The target is ribosomal protein eL8/eL30/eS12/Gadd45 domain-containing protein, from Opisthokonta.

Target sequence: MAKKKQVLEGISFKLPLAIKTGKYAVGYRQTLRLLRKNEVKYLVVAANFPSVLRKKLEYYSALLGDLPLTIYSGNNNELAKLCEFKHRASVVSILDEGEADLLGIQG

Starting antibody Fv, numbered sequentially along each chain: VH: QVQLQQPGTELVNPGASLKMSCKTSGYSFTGNNIHWVKQTPGQGLEWIGAIIRGDGETSYSQKFKGKATLTTDTSSSTAYMQLSSLTSEDSAVYYCARLYRGKIDYWGQGTSVTVSS VL: QIVLTQSPSSLAVSVGEKVTLSCKSSQSLLLKDEFLNILAWYQQKSGRSPKLLLHWGDIRASGVPDRFTGSGSGTDFTLTISSVKAEDLAVYYCQQRDVFTSTFGGGTKLEIK

Folding the sequences together gives this model.
């Protein structure tokens, strides 16, 4: 309860800031390529992202040493709306947090 | 500047338990991603286990299930391994090492454990 | 359980010679989607901790000289030292490192004549 509440408050406020002030990529395939290069600092996935693919990202997160990964409470449309994207987004990878402190919400 | 500090030597009696430390510095320790490795002369390196996630999920080599227990104390940035029911076969050097970004790149100097017969 | 078999168990070579060390895995170590092998190589000098040489099968760790190269994929892997130096006296280990399990090979002892 407290852990989930803290994550929701953090990601809903911090993710749009990271998108506007930092560097990011959208999409599962692009995220896998960036993970190979060790360029991903934080992963956000939509609640309706297929579980088979989410488990694969969780596997890579563990393989790389517990890379931060947050399941956003909204679906891919709601995640896109949060980030002000034109198209729905199921996976957002953060390469540079910019002015956001996303690592302060990992838990 | 990343350092993993281990006690150099431990002498213990058969049947006892030993809890050894791995104190980390030079990075933000989150309680996971410390791997433990045993080395005996003639047998080389053996992976013991690791805490693989921040929620405490662990993985152990089958050989060391029931022998080794891994814990951490994040307030002191220290990982621990407890070995139970010690025998002479447990006499070895035990390393801790950090997994970071897919690499096990920093190792402690090792703790030399001698189980007196 | 994945078994890594290293060969030879030991060898002695002269400075300047090319050395090839083998590591064979009982199961494929290839992550097909990324074409990555979950295999690492370590050098351990007497009395010291292991030092990472290569990860992902063939990618050198920071500060590792380019005379050390990795090759192979799936089940058959090779560490090559193109021109051995006296400082390369060590035991060399391969390691498979999946998330939930890891194993080391038995090591190859390299001696300098």
């Amino acid at each position: 309860m407290a852990k989930k509440k803290q994550v929701l408050e953090g990601i809903s406020f911090k993710l749009p800031l990271a998108i506007k002030t930092g560097k990011y990529a959208v999409g599962y395939r692009q995220t896998l390529r960036l993970l190979r290069k060790n360029e991903v600092k934080y992963l956000v996935v939509a609640a309706n992202f297929p579980s088979v693919l989410r488990k694969k990202l969780e596997y890579y997160s563990a393989l790389l040493g517990d890379l931060p990964l947050t399941i956003y409470s909204g679906n891919n449309n709601e995640l896109a709306k949060l980030c002000e994207f034109k198209h729905r987004a199921s996976v957002v990878s953060i390469l540079d947090e910019g002015e956001a402190d996303l690592l302060g919400i990992q838990g | 500047q990343v350092q993993l500090q281990q006690p150099g030597t431990e002498l213990v009696n058969p049947g006892a338990s030993l809890k050894m430390s791995c104190k980390t510095s030079g990075y933000s320790f989150t309680g996971n991603n410390i791997h433990w490795v045993k080395q005996t002369p003639g047998q080389g390196l053996e992976w013991i286990g690791a805490i693989i996630r921040g929620d405490g999920e662990t993985s152990y080599s089958q050989k060391f299930k029931g022998k080794a227990t891994l814990t951490t104390d994040t307030s002191s940035s220290t990982a621990y391994m407890q070995l139970s029911s010690l025998t002479s076969e447990d006499s070895a050097v035990y390393y801790c090492a950090r997994l970071y970004r897919g690499k096990i790149d920093y190792w402690g100097q090792g703790t030399s454990v001698t189980v007196s017969s | 359980q994945i078994v890594l078999t290293q060969s030879p168990s030991s060898l002695a070579v002269s400075v300047g010679e090319k050395v090839t060390l083998s590591c064979k895995s009982s199961q494929s170590l290839l992550l097909k989607d990324e074409f990555l092998n979950i295999l690492a190589w370590y050098q351990q000098k007497s009395g010291r901790s292991p030092k990472l040489l290569l990860h992902w099968g063939d990618i050198r760790a920071s500060g590792v000289p380019d005379r050390f190269t990795g090759s192979g994929s799936g089940t058959d892997f090779t560490l090559t030292i193109s021109s051995v130096k006296a400082e390369d006296l060590a035991v060399y280990y391969c390691q498979q490192r999946d998330v939930f399990t890891s194993t080391f090979g038995g090591g190859t002892k390299l001696e300098i004549k």

Every structure and binding outcome here comes from computational prediction, not from measurement.

The first mutant is heavy-chain Asn32→His, in CDR-H1, where the asparagine hydrogen-bonds to the target's Asp66. Predicted affinity rises, and the edit is kept. Histidine preserves the hydrogen bond and also lays its ring against Asp66, so the gain probably comes from covering more of this loop residue.

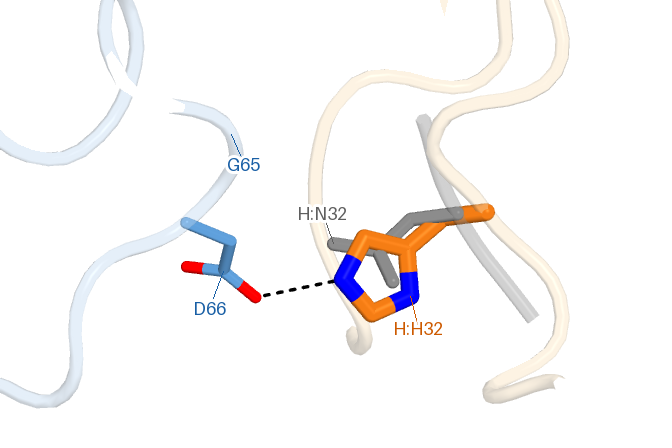
Heavy-chain Asn32→His beside target Gly65 and Asp66, with the old side chain gray, the new one orange and target residues blue. Throughout, dashed lines are the polar contacts of just the one model drawn; a bond that most other predictions lack is treated as absent in the text.

Light-chain Leu31→Pro changes a CDR-L1 residue that rests on the target's Tyr59 and Tyr60. Predicted affinity holds level, so leucine stays. Proline makes no lasting contact and some heavy-chain hydrogen bonds disappear, but the nearby light-chain backbone now hydrogen-bonds to those tyrosines, which may compensate.

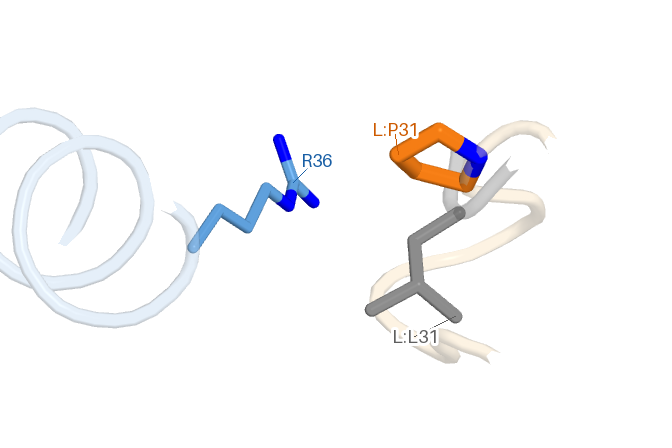
Light-chain Leu31→Pro near target Arg36, with the old binder overlaid on the new pose.

Next comes light-chain Glu34→Leu. The glutamate lies against the target's Leu32 and Tyr60 in the starting model, but has no consistent partner in the best design so far. Predicted affinity rises, and the edit carries forward. Leucine settles onto Leu32 and Tyr60, a hydrophobic patch that likely suits it better than a charged group. The gain comes even though heavy-chain His32 loses its hydrogen bond to target Asp66.

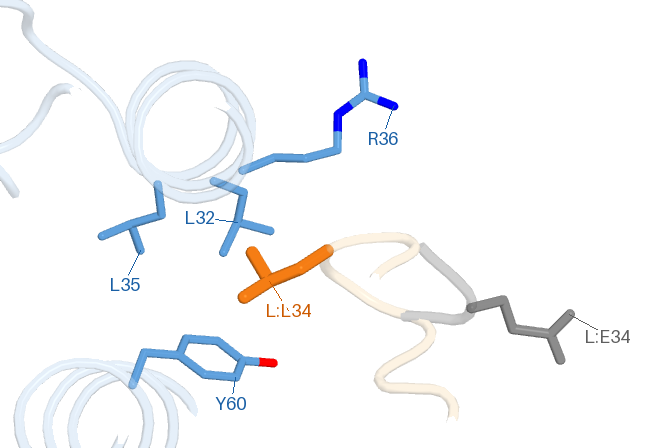
Light-chain Glu34→Leu among target Leu32, Leu35, Arg36 and Tyr60, with the old binder overlaid on the new pose.

Light-chain Leu34→Arg replaces that same leucine on the target's Leu32 and Tyr60. Predicted affinity falls sharply. The mutant cannot be placed reliably on the target, so there are no new contacts to interpret. A positive charge is plausibly a poor match for a greasy patch next to the target's own Arg36.

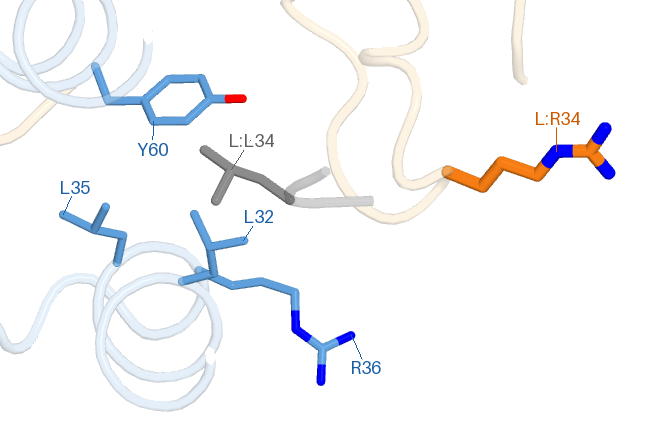
Light-chain Leu34→Arg overlaid on the earlier design's pose, with target Leu32, Leu35, Arg36 and Tyr60.

In heavy-chain Leu99→Ile + light-chain Leu31→Ile, the first leucine touches the target's Gly65 and the second its Tyr59. Predicted affinity falls, and both leucines stay. Light-chain Ile31 reaches target Tyr59 and Tyr60, but heavy-chain Ile99 and Asn33 both lose hold of Gly65. Branching closer to the backbone may spoil the fit against that loop, though neither edit is tested alone.

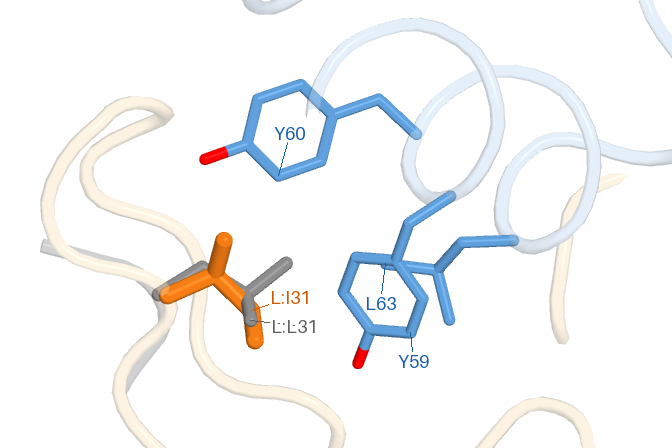
Light-chain Leu31→Ile with target Tyr59, Tyr60 and Leu63.

Heavy-chain Gly54→Leu adds a side chain at a CDR-H2 position that currently has no regular contact with the target. There is no real change in predicted affinity, and glycine remains. The leucine only grazes target Gln106, apparently too peripheral a contact to matter.

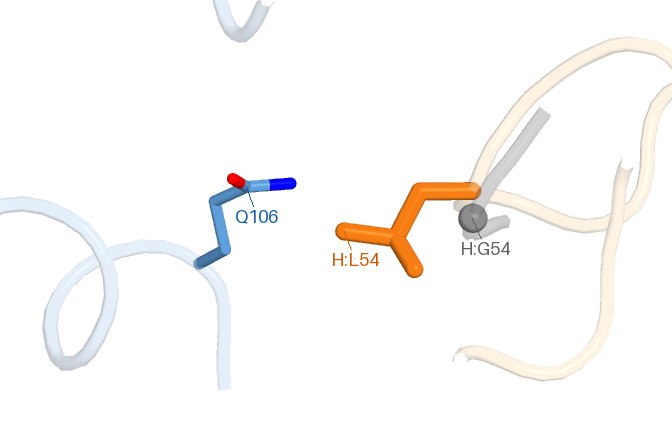
Heavy-chain Gly54→Leu near target Gln106.

Heavy-chain Gly102→Met + light-chain Val99→Tyr alters both CDR3 loops. The glycine shares a backbone hydrogen bond with the target's Leu64, while the valine sits on its Tyr59, Ala62 and Leu63. The result is a large fall in predicted affinity. Methionine loses the backbone bond and just brushes Leu63. Tyrosine gives up Tyr59 and hydrogen-bonds to target Asp66, and heavy-chain contacts with target Gly65 vanish. Either larger side chain could be crowding a close fit.

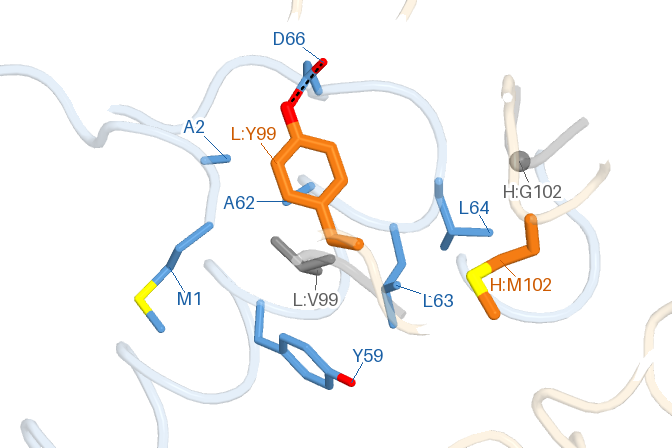
Light-chain Val99→Tyr + heavy-chain Gly102→Met, with target residues including Tyr59, Ala62, Leu63, Leu64 and Asp66.

Heavy-chain Tyr100→Lys swaps out a ring that leans on the target's Asp66. Predicted affinity stays about the same, so the edit is left behind. Lysine keeps the contact and adds a salt bridge, but the backbone of heavy-chain Arg101 loses a hydrogen bond to target Asn38. These may cancel, or the salt bridge may be worth little in competition with water.

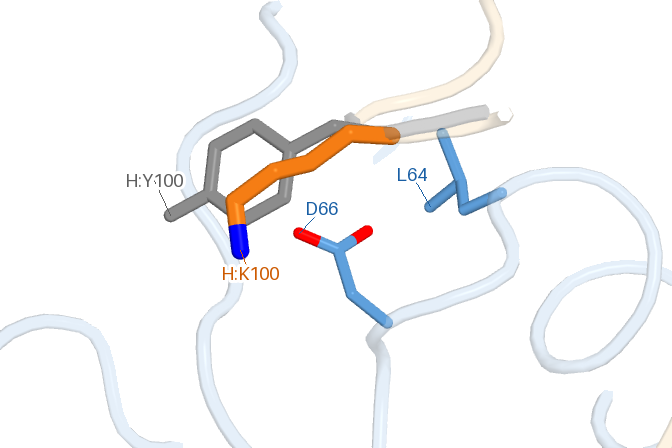
Heavy-chain Tyr100→Lys beside target Leu64 and Asp66.

The next mutant is light-chain Leu34→Ala + light-chain Asp98→Phe. The leucine covers the target's Leu32 and Tyr60, and the aspartate touches and hydrogen-bonds to its Tyr59. Predicted affinity falls steeply. Alanine still meets Tyr60 but no longer reaches Leu32, and phenylalanine, unable to make the hydrogen bond, hardly engages Tyr59. Both losses could contribute, and their shares cannot be separated.

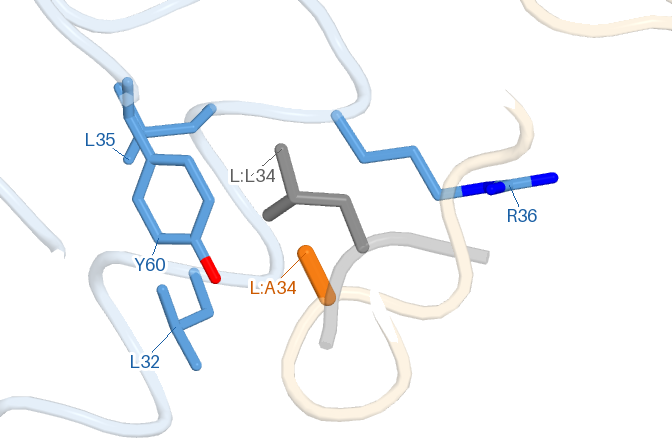
Light-chain Leu34→Ala with target Leu32, Leu35, Arg36 and Tyr60.

In heavy-chain Arg101→Ser + light-chain Val99→Asp, the arginine starts out hydrogen-bonded to the target's Asn38 and Leu64, and the valine lies on its Tyr59, Ala62 and Leu63. Together the edits make predicted affinity fall a long way. Serine retains only the backbone bond to Leu64, and aspartate touches only Tyr59. A charge facing nonpolar Ala62 and Leu63 is probably costly, although the serine may share the blame.

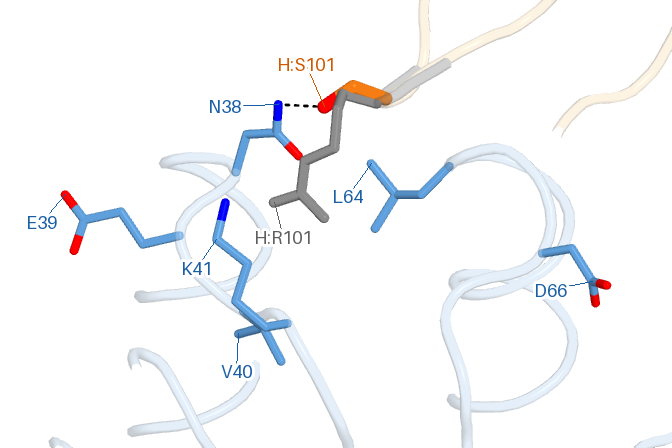
Heavy-chain Arg101→Ser with target residues including Asn38, Lys41, Leu64 and Asp66.

Heavy-chain Arg101→Lys edits that arginine alone, with the same bonds to target Asn38 and Leu64 at stake. Predicted affinity hardly moves, and arginine stays. Lysine keeps the backbone bond to Leu64, loses Asn38 and sits near the target's positively charged Lys41. Meanwhile heavy-chain His32 and Arg53 regain hydrogen bonds to target Asp66 and Glu58, respectively. The Asn38 contacts seem to be replaceable.

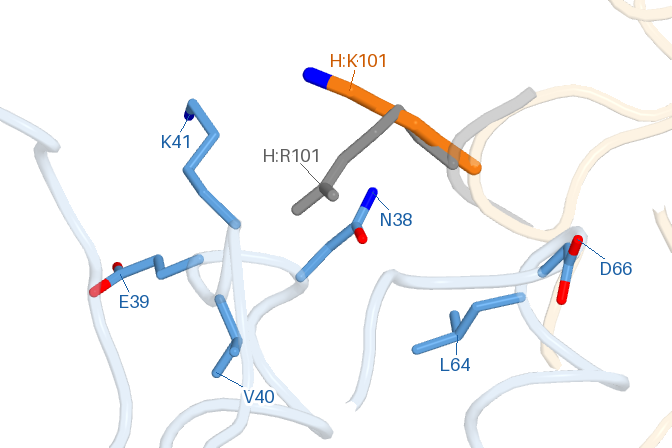
Heavy-chain Arg101→Lys with target residues including Asn38, Lys41, Leu64 and Asp66.

Light-chain Phe35→Gln + light-chain Val99→Pro replaces a phenylalanine that skims the target's Arg36 and the valine on its Tyr59, Ala62 and Leu63. Predicted affinity rises, making this the best design so far. Each new residue has much the same contacts as the old one, but their neighbors gain: light-chain Phe100 meets target Tyr59, light-chain Leu31 meets target Tyr60, and heavy-chain Arg53 hydrogen-bonds to the backbone of target Glu58. Proline may hold CDR-L3 in a helpful shape, and glutamine may suit an exposed position, but the credit belongs to the pair.

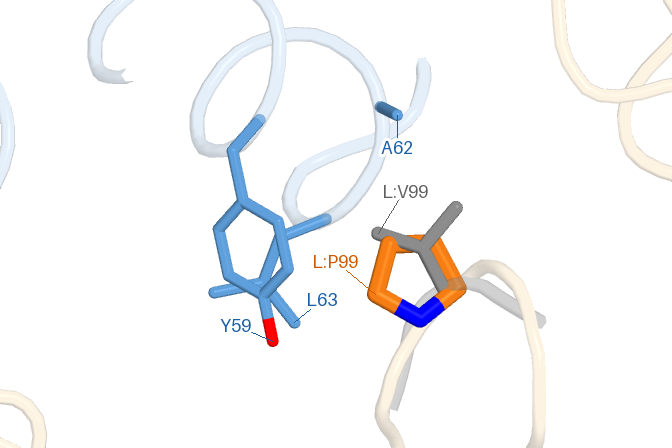
Light-chain Val99→Pro against target Tyr59, Ala62 and Leu63.

Light-chain Asp33→Met changes a residue that forms a salt bridge with the target's Lys56, hydrogen-bonds to its Tyr60 and touches its Leu32. Predicted affinity falls heavily. Methionine lies against target Tyr28, Leu32 and Lys56, but makes neither polar interaction. Hydrophobic contact apparently cannot replace a well-placed carboxylate here, even though leucine is favored one position along.

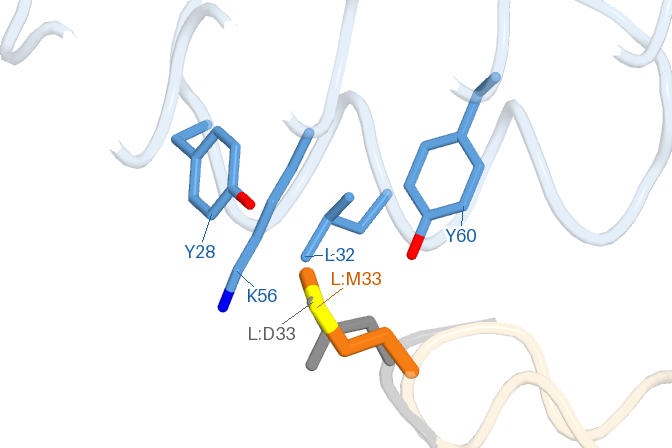
Light-chain Asp33→Met among target Tyr28, Leu32, Lys56 and Tyr60.

Heavy-chain Gly54→Leu + light-chain Ser102→Pro involves a glycine now in faint contact with the target's Lys3 and Gln106, and a serine with no stable target partner. Predicted affinity is essentially unchanged, and neither edit is kept. Leucine rests on Gln106, while proline stays off the target. Any benefit may be offset by lost packing elsewhere, on target Leu64 and Tyr59.

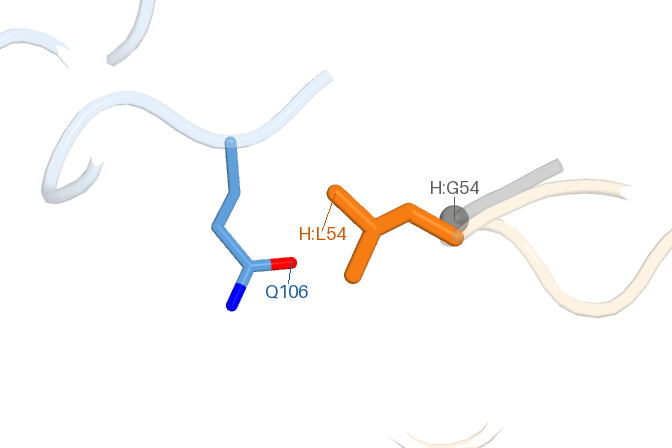
Heavy-chain Gly54→Leu beside target Gln106.

Light-chain Leu34→Glu + light-chain Gln35→Phe restores two starting residues, replacing the leucine on target Leu32 and Tyr60 and the glutamine at the edge of target Arg36. A sharp fall in predicted affinity follows. Glutamate leaves the hydrophobic patch and only grazes Arg36, phenylalanine finds no lasting partner, and light-chain Asp33 loses its hydrogen bond to Tyr60. Losing the leucine is a likely cause, given the earlier single edits there, though phenylalanine may contribute.

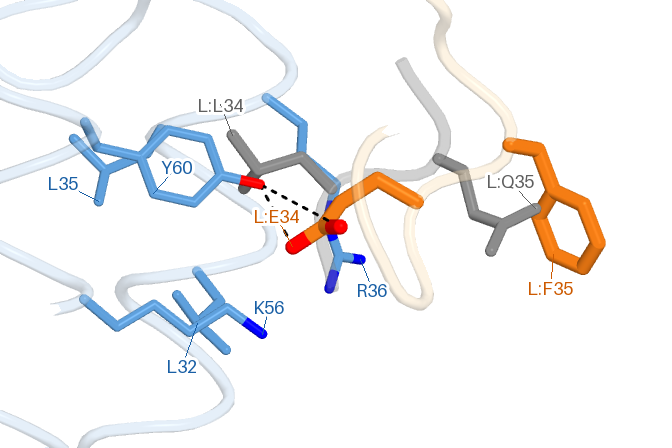
Light-chain Leu34→Glu + light-chain Gln35→Phe with target Leu32, Leu35, Arg36, Lys56 and Tyr60.

Light-chain Lys32→Ser shortens a CDR-L1 side chain that has no persistent contact with the target. Predicted affinity holds steady, so lysine remains. Serine finds no partner either, which suggests this side chain has little role at the interface.

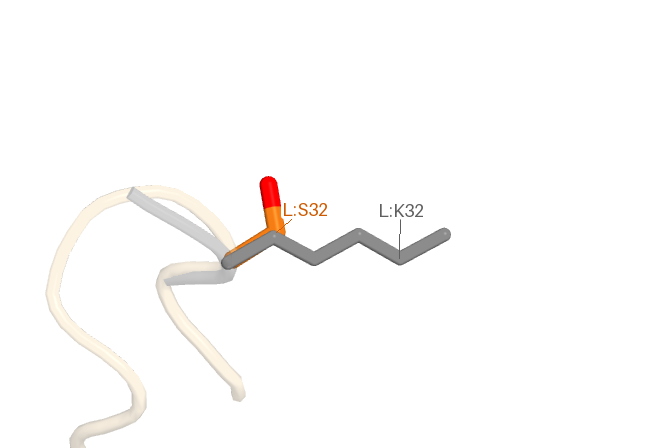
Light-chain Lys32→Ser, with no target residue close enough to be drawn.

Heavy-chain Arg101→Lys returns, now in the design carrying light-chain Gln35 and Pro99. The arginine hydrogen-bonds to the target's Asn38 and Leu64 and lies near its Lys41. Again predicted affinity is about level, and the edit is not adopted. Lysine trades Asn38 for contact with target Asp66 while preserving the backbone bond to Leu64, further suggesting that Asn38 is dispensable.

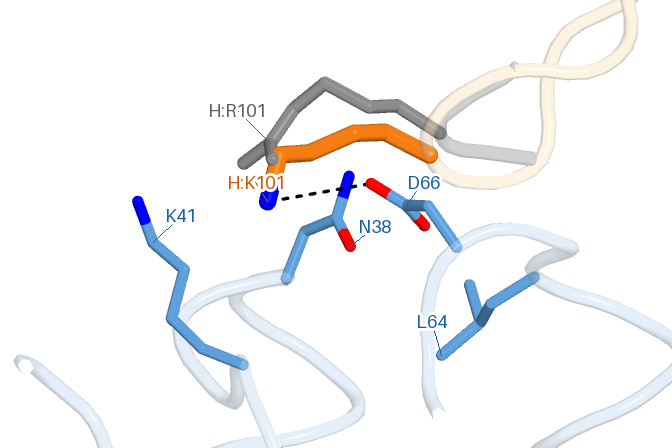
Heavy-chain Arg101→Lys with target Asn38, Lys41, Leu64 and Asp66.

Heavy-chain Gly54→Leu + heavy-chain Tyr100→Lys combines two edits seen separately. The glycine lightly touches the target's Lys3 and Gln106, and the tyrosine rests on its Asp66. The pair leaves predicted affinity about where it was, and neither is carried forward. Leucine has no consistent contact, and lysine only skims target Leu64 and Asp66, without its earlier salt bridge. Both positions appear tolerant of these swaps.

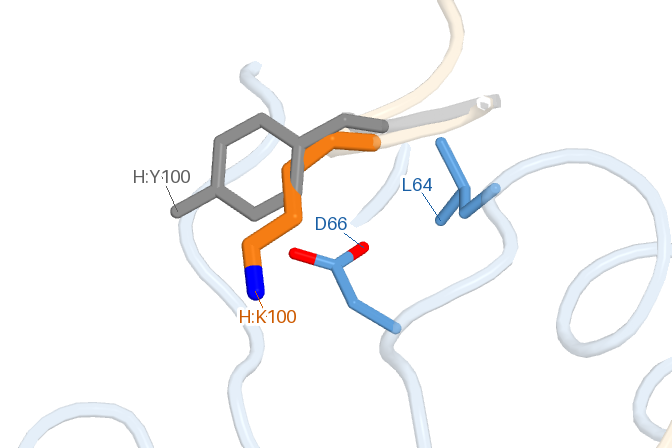
Heavy-chain Tyr100→Lys near target Leu64 and Asp66.

The best design overall is heavy-chain Asn32→His + light-chain Glu34→Leu + light-chain Phe35→Gln + light-chain Val99→Pro. Its predicted affinity is far above that of the starting antibody, and its interface is modelled with confidence.

Final sequence: VH: QVQLQQPGTELVNPGASLKMSCKTSGYSFTGHNIHWVKQTPGQGLEWIGAIIRGDGETSYSQKFKGKATLTTDTSSSTAYMQLSSLTSEDSAVYYCARLYRGKIDYWGQGTSVTVSS VL: QIVLTQSPSSLAVSVGEKVTLSCKSSQSLLLKDLQLNILAWYQQKSGRSPKLLLHWGDIRASGVPDRFTGSGSGTDFTLTISSVKAEDLAVYYCQQRDPFTSTFGGGTKLEIK

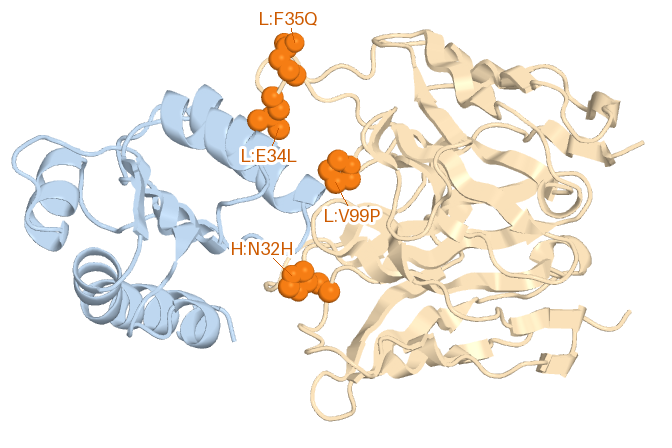
The whole final complex, with the target pale blue, the binder pale orange and side chains that differ from the start as orange spheres.

Against this target, the predictions favor a light chain that covers the helical surface of target Leu32, Tyr59, Tyr60, Ala62 and Leu63 with well-fitted nonpolar side chains. The clearest case is leucine at light-chain 34, where glutamate and arginine both do worse, as does a double mutant containing alanine. Light-chain 99 appears to want something compact and nonpolar, such as proline or valine. Predicted affinity falls sharply with tyrosine or aspartate there, though every edit at that position comes with a second one. Light-chain Leu31, Ile38, Trp56 and Phe100 add to the modelled packing.

The predictions also favor specific polar partners beside that surface. Light-chain Asp33 pairs with target Lys56 and Tyr60, and light-chain Asp98 hydrogen-bonds to target Tyr59. Hydrophobic replacements look best avoided at both, with firmer evidence at Asp33.

In the heavy chain, the favored arrangement is a close fit around target Leu64 and Gly65, with backbone hydrogen bonds from positions 101 and 102 and contacts from Asn33 and Leu99. Arginine or lysine serves at 101, while isoleucine at 99 and bulk at 102 are suspect, each on the evidence of a double mutant. Histidine is favored over asparagine at heavy-chain 32, although its contact with target Asp66 does not persist in the final model. Edits at heavy-chain 54 and 100 or light-chain 32 make little predicted difference. Above all, the predictions favor filling the hydrophobic patch while keeping the charge pairing and backbone bonds around it intact.